Mutating a minibinder against a virion structural protein

The target is a virion structural protein.

Target sequence: MKMGYGYEYPAAIIITDTSAHTGRFGKVHCLTDAEATFVAENITENGSATINGITMKASSEVCGVITSITLASGQVIAYFL

Starting binder: SKYSHVDQRPWAQHFTHALQSEKYIRVIVEALANAFPSGEERRIVREHGERLVREFREKGYPNASLREKRRIAREFMREVFEALEAQ

Predicted structure:
């Protein structure tokens, strides 16, 4: 069975630094507690595509169309669309 | 199974992508260990994780195909959960 683009064959990046990582990500899984800034196509914060300083618990996930991830703390794995 | 509430498939997927470096393996091992509440469970996960790191180093997995990395990751998860069930 072939699921959608991001189910069985996503490439992924494991992010452990604080550099900006650009791409087109469908799912971000928190490997630790994390604080991150996202740029997303389909999620806004106060009218901005940039979502600043989101605090996330370990094992939580953010789903959407995310084009940039920058961590202030923590570690995540991000799956490409 | 006392761990039937834990879906191993997302973890196997995470580990598949960790089989690029010892650093990434350790990152995912710690994330998995911390998903369990007890020190004994965490110890079991970490012990298996260190065996995976040694195997990765000795066998040179960086050149393994994605399909081979998936197989290794699934087997690792199976071994971990077998050990957790046996405690």
């Amino acid at each position: 069975m072939k699921m959608g683009y991001g189910y069985e064959y996503p490439a992924a990046i494991i992010i452990t630094d604080t550099s900006a990582h650009t791409g087109r990500f469908g799912k971000v899984h928190c490997l630790t507690d994390a604080e991150a800034t996202f740029v997303a196509e389909n999620i806004t914060e106060n009218g901005s595509a940039t979502i600043n300083g989101i605090t996330m618990k370990a094992s939580s996930e953010v789903c959407g169309v995310i084009t940039s991830i920058t961590l202030a703390s923590g570690q995540v794995i991000a799956y490409f669309l | 199974s006392k761990y039937s509430h834990v879906d191993q498939r997302p973890w196997a997927q995470h580990f598949t992508h960790a089989l690029q470096s010892e650093k990434y393996i350790r990152v995912i091992v710690e994330a998995l260990a911390n998903a369990f509440p007890s020190g004994e469970e965490r110890r079991i996960v970490r012990e298996h994780g260190e065996r995976l790191v040694r195997e990765f180093r000795e066998k040179g997995y960086p050149n393994a195909s994605l399909r081979e990395k998936r197989r290794i990751a699934r087997e690792f998860m199976r071994e971990v959960f077998e050990a957790l069930e046996a405690q």

All structures and binding outcomes here are predictions, with no experimental measurements behind them.

1. H14T+R70I is a far poorer predicted binder than the starting design, which remains the incumbent. Binder H14, on helix 1, lies against target H29, I77 and Y79 and hydrogen-bonds to Y79, whereas R70, on helix 4, only grazes target E8 and Y9. The variant cannot be placed reliably on the target. Losing the well-connected imidazole is the likelier cause, although the paired mutations leave that open.

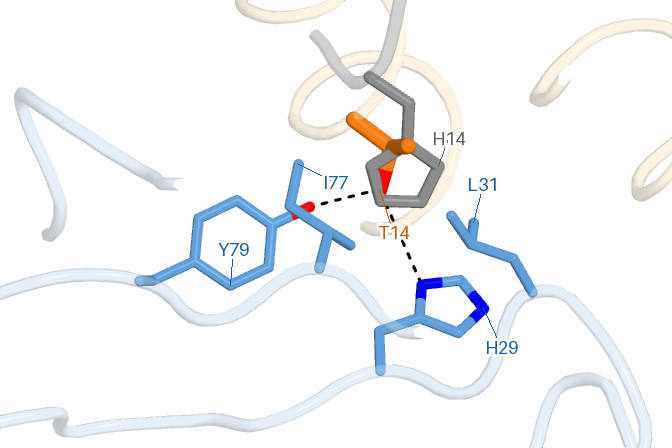
H14T, with the old side chain in gray, the new one in orange, and target H29, L31, I77 and Y79 in blue. The close-ups each come from a single predicted structure, whose polar contacts are dashed; only those that persist from model to model count as bonds in the text.

2. H17F outperforms the starting design in silico and becomes the incumbent. The histidine, on helix 1, rests on target A11, A12 and Y79. Phenylalanine keeps those contacts and adds target P10, while binder R70 gains a hydrogen bond to the backbone of target Y9. A patch of alanine, proline and a tyrosine ring is largely nonpolar, so it probably suits a phenyl ring better than a polar imidazole.

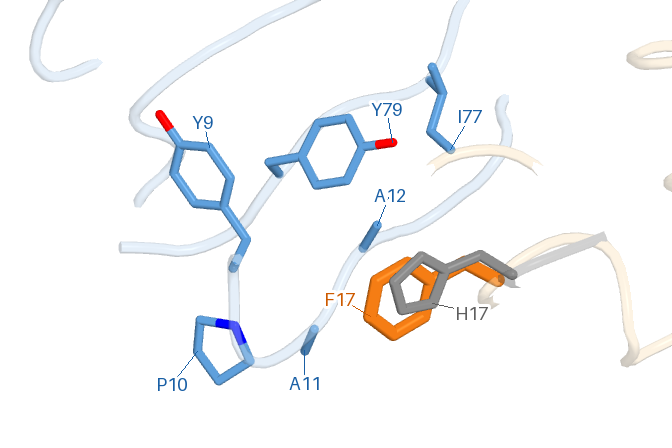
H17F beside target Y9, P10, A11, A12, I77 and Y79.

3. A31K is expected to be a much weaker binder than the incumbent and is dropped. The binder's alanine, on helix 2, sits against target L31, and with lysine there the model finds no dependable bound arrangement. My reading is that a long, charged side chain fits badly where a methyl group meets a leucine.

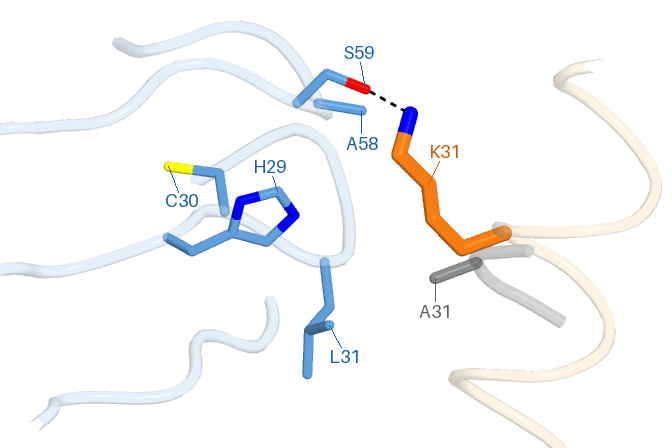
A31K with target H29, C30, L31, A58 and S59.

4. V27N underperforms the incumbent in silico by a wide margin. On helix 2, the valine's packing against target Q75 gives way to a hydrogen bond from asparagine to the same residue, and binder R70 stops packing against target E8. The new bond apparently does not repay the lost nonpolar contact, perhaps because both amides must give up water to form it.

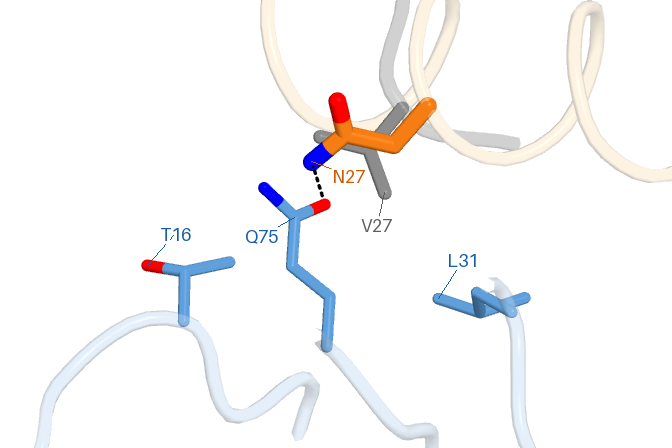
V27N near target T16, L31 and Q75.

5. Q13W leaves predicted binding about the same, so the incumbent stays. The glutamine, on helix 1, hydrogen-bonds to the backbone of target Y7 and Y9 and touches E8 and Y79. Tryptophan instead leans on target Y7 and E8, and binder H14 also picks up Y7. Meanwhile, binder R70 loses its contacts with target E8 and Y9, and binder R74 loses a salt bridge to E8. New packing may roughly offset the polar losses.

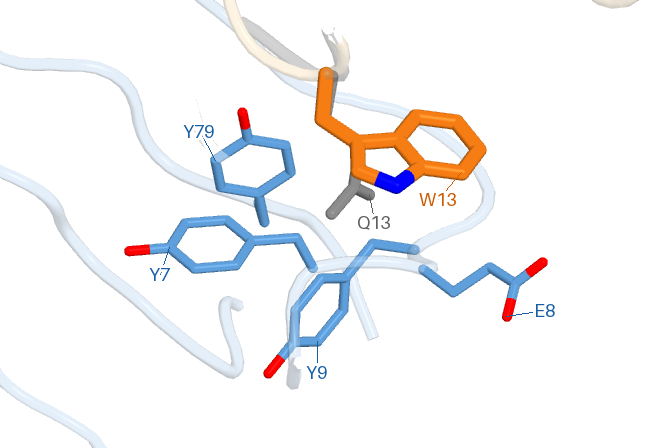
Q13W alongside target Y7, E8, Y9 and Y79.

6. A18F+A31L makes a far poorer predicted binder and is not kept. In the incumbent, A18 on helix 1 just brushes target I14, and A31 on helix 2 meets target L31. The variant yields no trustworthy complex. Both replacements are hydrophobic but larger, which suggests crowding, though either mutation could be responsible.

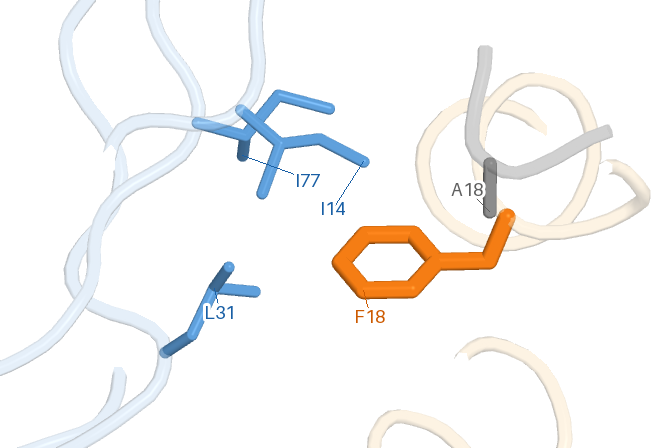
A18F with target I14, L31 and I77.

7. Q8L+A35K is a better predicted binder than the incumbent, and both mutations carry forward. Binder position 8, on helix 1, has no consistent target contact as either glutamine or leucine. On helix 2, A35 also lacks one, while the longer lysine just reaches target S59. So faint a contact does not explain the gain, and neither mutation can take the credit alone.

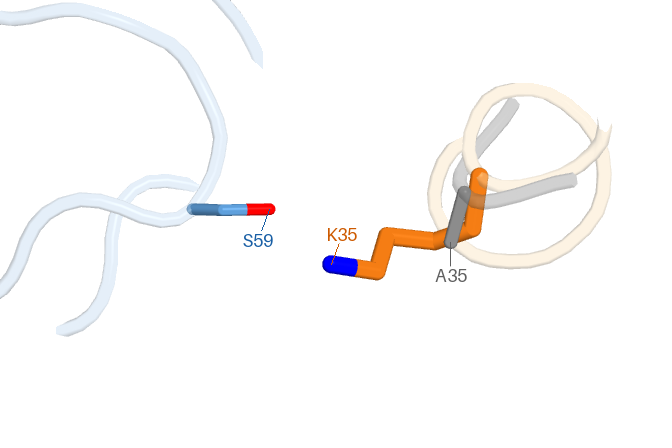
A35K and target S59.

8. P10T+Y24D is expected to be a stronger binder and replaces the incumbent. On helix 1, the binder's proline only skims target Y79, while threonine lightly touches H29 and E61 as well. On helix 2, aspartate keeps the tyrosine's contact with target I14. Binder V27 shifts from target Q75 to T16, and binder Q13 loses target E8. The helices may be settling a little differently, but the contacts do not show which mutation helps.

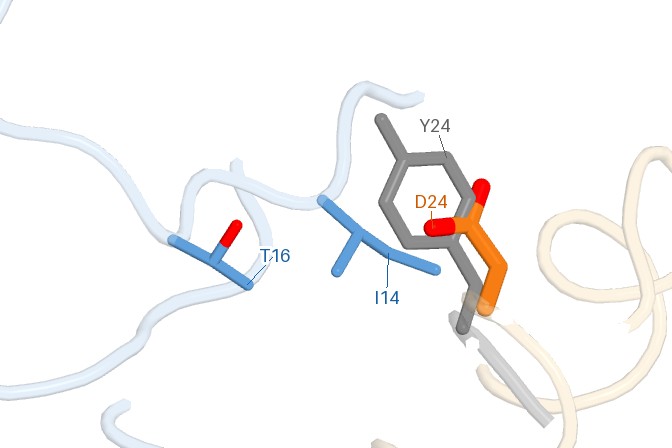
Y24D next to target I14 and T16.

9. R42Q performs about level with the incumbent in silico and is not adopted. This binder position is on helix 3, and neither arginine nor glutamine makes lasting contact with the target. Removing a positive charge there seems to matter little to the interface.

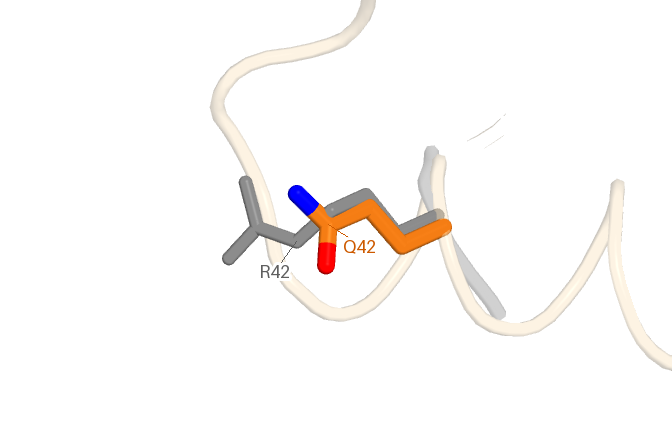
R42Q, with no target residue close enough to be drawn.

10. With K23H+V27Q, the design is a far poorer predicted binder, and the incumbent stands. Both sites are on helix 2 and engage target T16, K23 by a hydrogen bond and V27 by packing. Histidine makes no stable contact, and glutamine only grazes target I14, T16 and Q75, although binder H14 gains a hydrogen bond to target H29. Given the V27N result, I suspect the polar amide at position 27, but K23H may contribute.

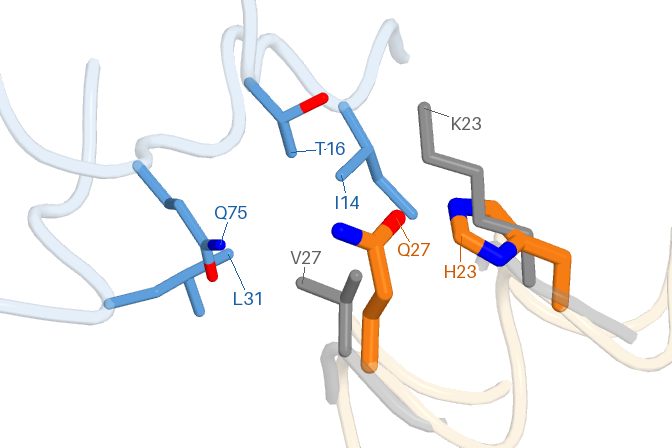
K23H+V27Q with target I14, T16, L31 and Q75.

11. K23Q+R70K is expected to bind about as well as the incumbent, which is retained. On helix 2, the hydrogen bond to target T16 fades to a light touch. On helix 4, lysine reproduces neither the arginine's packing against target E8 nor its bond to the Y9 backbone, and the salt bridge from binder R74 to E8 also goes. These mostly polar contacts appear to add little, perhaps because water readily substitutes for them.

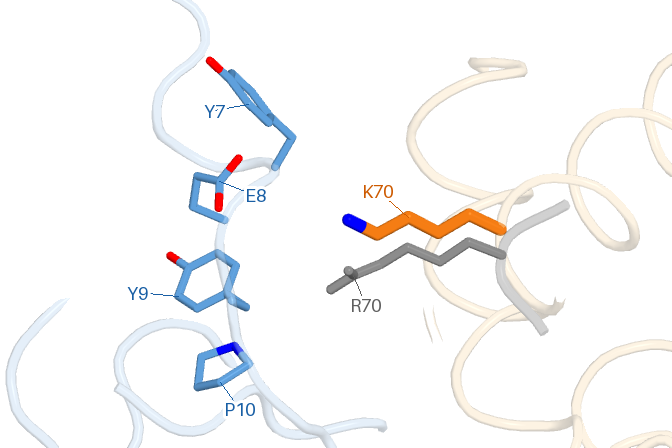
R70K beside target Y7, E8, Y9 and P10.

12. R9E+A18P heavily underperforms in silico and is discarded. Both mutations lie in helix 1. Binder R9 rests against target G6 and hydrogen-bonds to its backbone, and glutamate does neither. Proline makes fuller contact with target I14 than alanine does, and binder Q13 gains a hydrogen bond to target K27. However, binder H14, K23 and R74 lose their interactions with target I77, T16 and E8, respectively. Proline, lacking a backbone NH, may distort the helix, but its effect cannot be separated from the charge reversal.

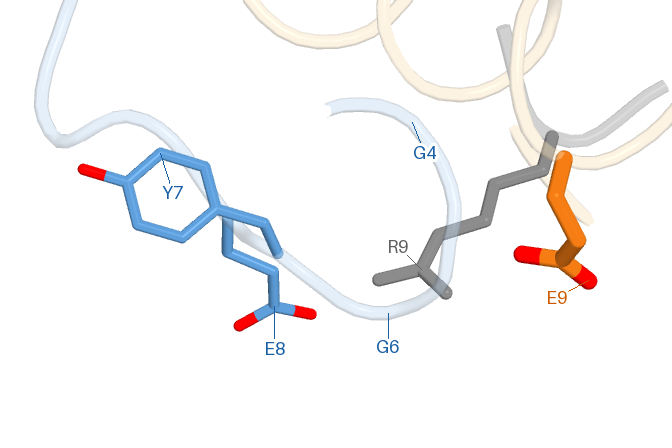
R9E near target G4, G6, Y7 and E8.

13. F17G is a poorer predicted binder, so phenylalanine stays on helix 1. Its ring covers target P10, A11, A12 and Y79, whereas glycine has only glancing contact with A12 and I14. The backbone of binder Q13 gains a hydrogen bond to target Y79, and binder R74 loses its salt bridge. Uncovering the nonpolar patch is the probable cost, and glycine may also loosen the helix.

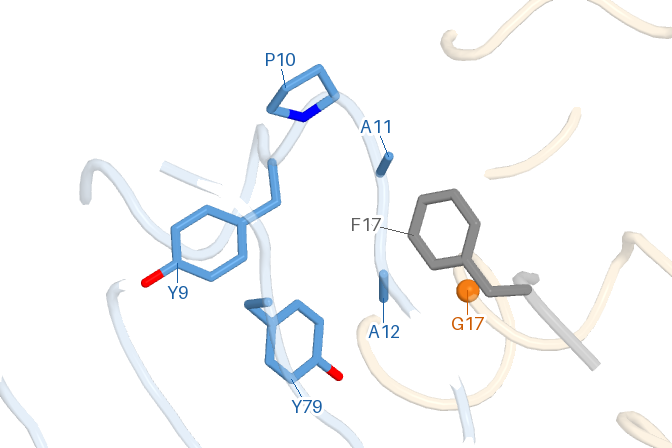
F17G with target Y9, P10, A11, A12 and Y79.

14. H14N+A18N is expected to be a much weaker binder and goes no further. In the incumbent's helix 1, H14 engages target H29, I77 and Y79, and A18 lies at the edge of target I14. No convincing complex emerges for the variant, so there are no new contacts to read. Asparagine may be too small to replace the ring at 14, too large or polar at 18, or both.

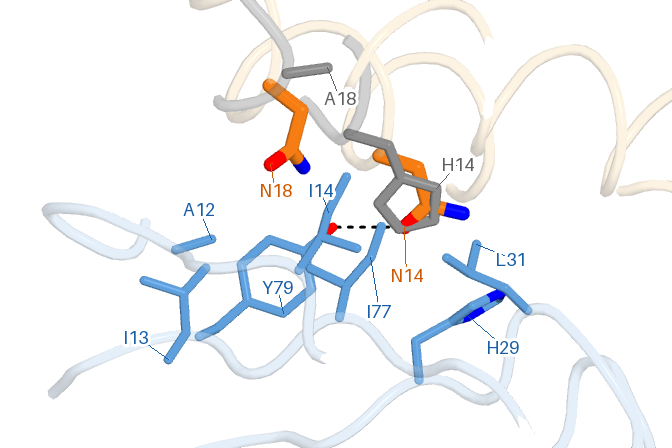
H14N+A18N among target A12, I13, I14, H29, L31, I77 and Y79.

15. H14M underperforms the incumbent in silico, and the histidine is kept. From the same helix 1 site, methionine still reaches target H29 and I77, but both the packing and the hydrogen bonding with Y79 disappear. This variant isolates position 14, and it suggests that hydrophobic bulk does only part of the job, with the hold on target Y79 supplying the rest.

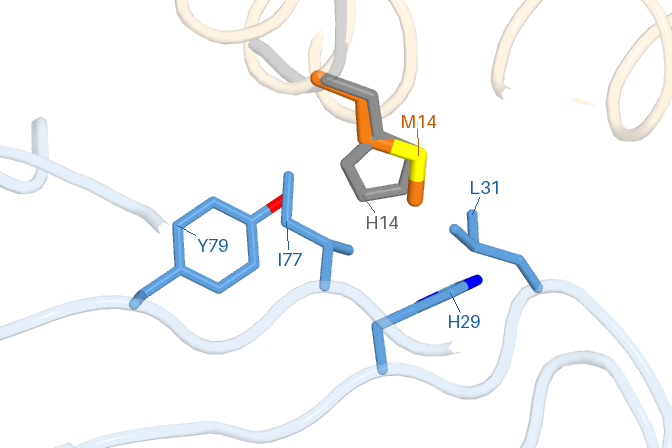
H14M beside target H29, L31, I77 and Y79.

16. Q13N+R74H brings no appreciable change in predicted binding and is left behind. On helix 1, the shorter asparagine preserves the glutamine's contact with target Y79. On helix 4, histidine gives up the arginine's salt bridge to target E8 and forms nothing persistent in its place. As in variant 11, that charge pair looks dispensable.

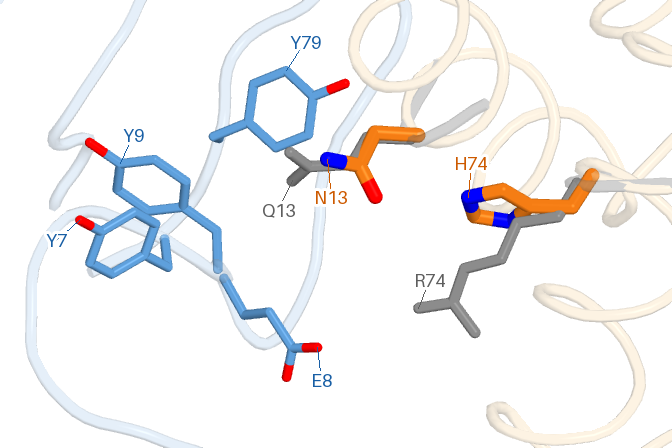
Q13N+R74H with target Y7, E8, Y9 and Y79.

17. F56Y roughly ties the incumbent in silico and does not displace it. Neither ring at this helix 3 position engages the target consistently, and the added hydroxyl seems to be tolerated. Binder H14 gains a hydrogen bond to target H29, with no evident benefit.

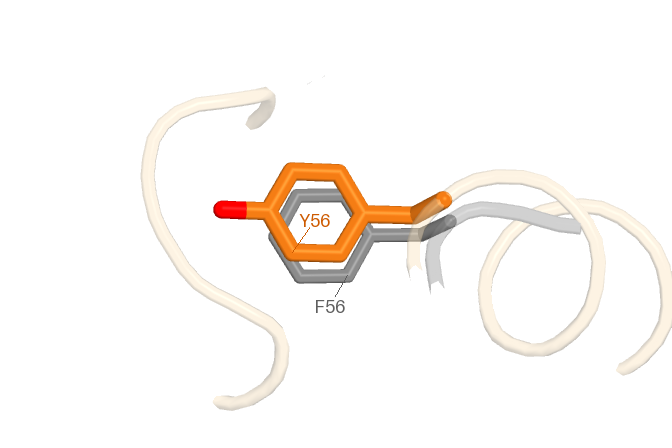
F56Y, with no target residue near enough to appear.

18. K35F+R70Y gives a poorer predicted binder, and neither mutation is kept. In the incumbent, K35 on helix 2 hydrogen-bonds to target S59, which phenylalanine merely brushes. On helix 4, tyrosine lies against target Y7 in place of the arginine's contacts with E8 and Y9. Binder Q13 also gains Y7, and binder R74 loses its salt bridge. Since variant 11 sheds the same arginine contacts without clear cost, the lysine's loss or the fit of either new ring is a likelier cause.

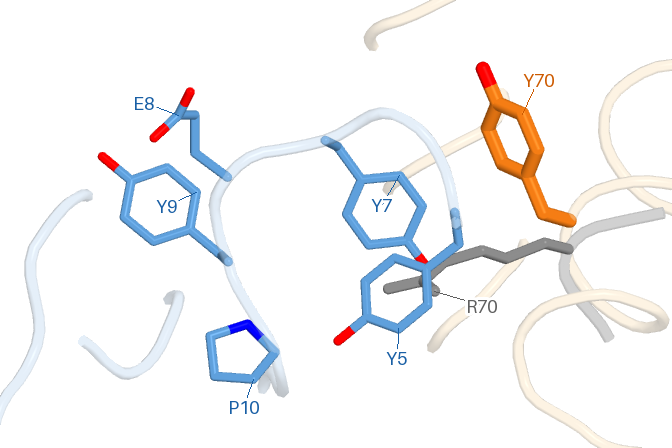
R70Y alongside target Y5, Y7, E8, Y9 and P10.

19. Q20R+V27I is a comparable predicted binder, leaving the incumbent in place. Binder Q20, in a loop, has no regular target partner, while arginine hydrogen-bonds to the backbone of target A12. On helix 2, isoleucine meets target I14 where valine meets T16. Binder K23 loses its bond to T16, and binder H14 gains one to target H29. Gains and losses may cancel, and isoleucine is plausibly tolerated because it keeps position 27 branched and nonpolar.

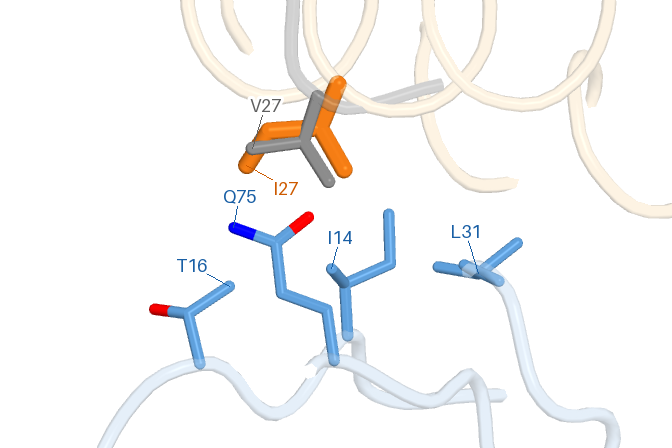
V27I near target I14, T16, L31 and Q75.

The best design overall is variant 8, which carries Q8L+P10T+H17F+Y24D+A35K and is a far better predicted binder than the starting design.

Final binder: SKYSHVDLRTWAQHFTFALQSEKDIRVIVEALANKFPSGEERRIVREHGERLVREFREKGYPNASLREKRRIAREFMREVFEALEAQ

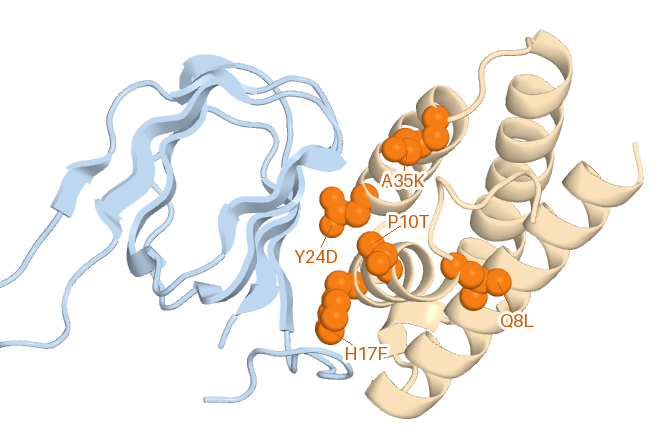
The final complex, with the target in pale blue, the binder in pale orange and the side chains that differ from the start as orange spheres.

The predictions favor a binder that presents rings from helix 1 to the surface around target Y79. At binder position 14 they favor histidine, which combines packing against target H29, I77 and Y79 with hydrogen bonding to Y79. At position 17 they favor phenylalanine over histidine or glycine, covering target P10, A11, A12 and Y79. On helix 2, the preference is for a branched nonpolar residue at 27, near target I14, T16 and Q75, and for alanine at 31 against target L31. Binder W11 and I28 also meet that leucine, but neither is tested.

Around this core, the favored design carries L8 with K35 and T10 with D24, each supported only as a pair, and keeps R9 against target G6. The polar contacts of binder K23, R70 and R74 can be lost with little predicted cost, and an extra hydrogen bond is no guarantee of a gain. The predictions argue against giving up the rings at binder positions 14 and 17, placing a polar amide at 27, or putting a long side chain at 31. Replacing binder A18 also looks risky, although that evidence comes entirely from paired mutations.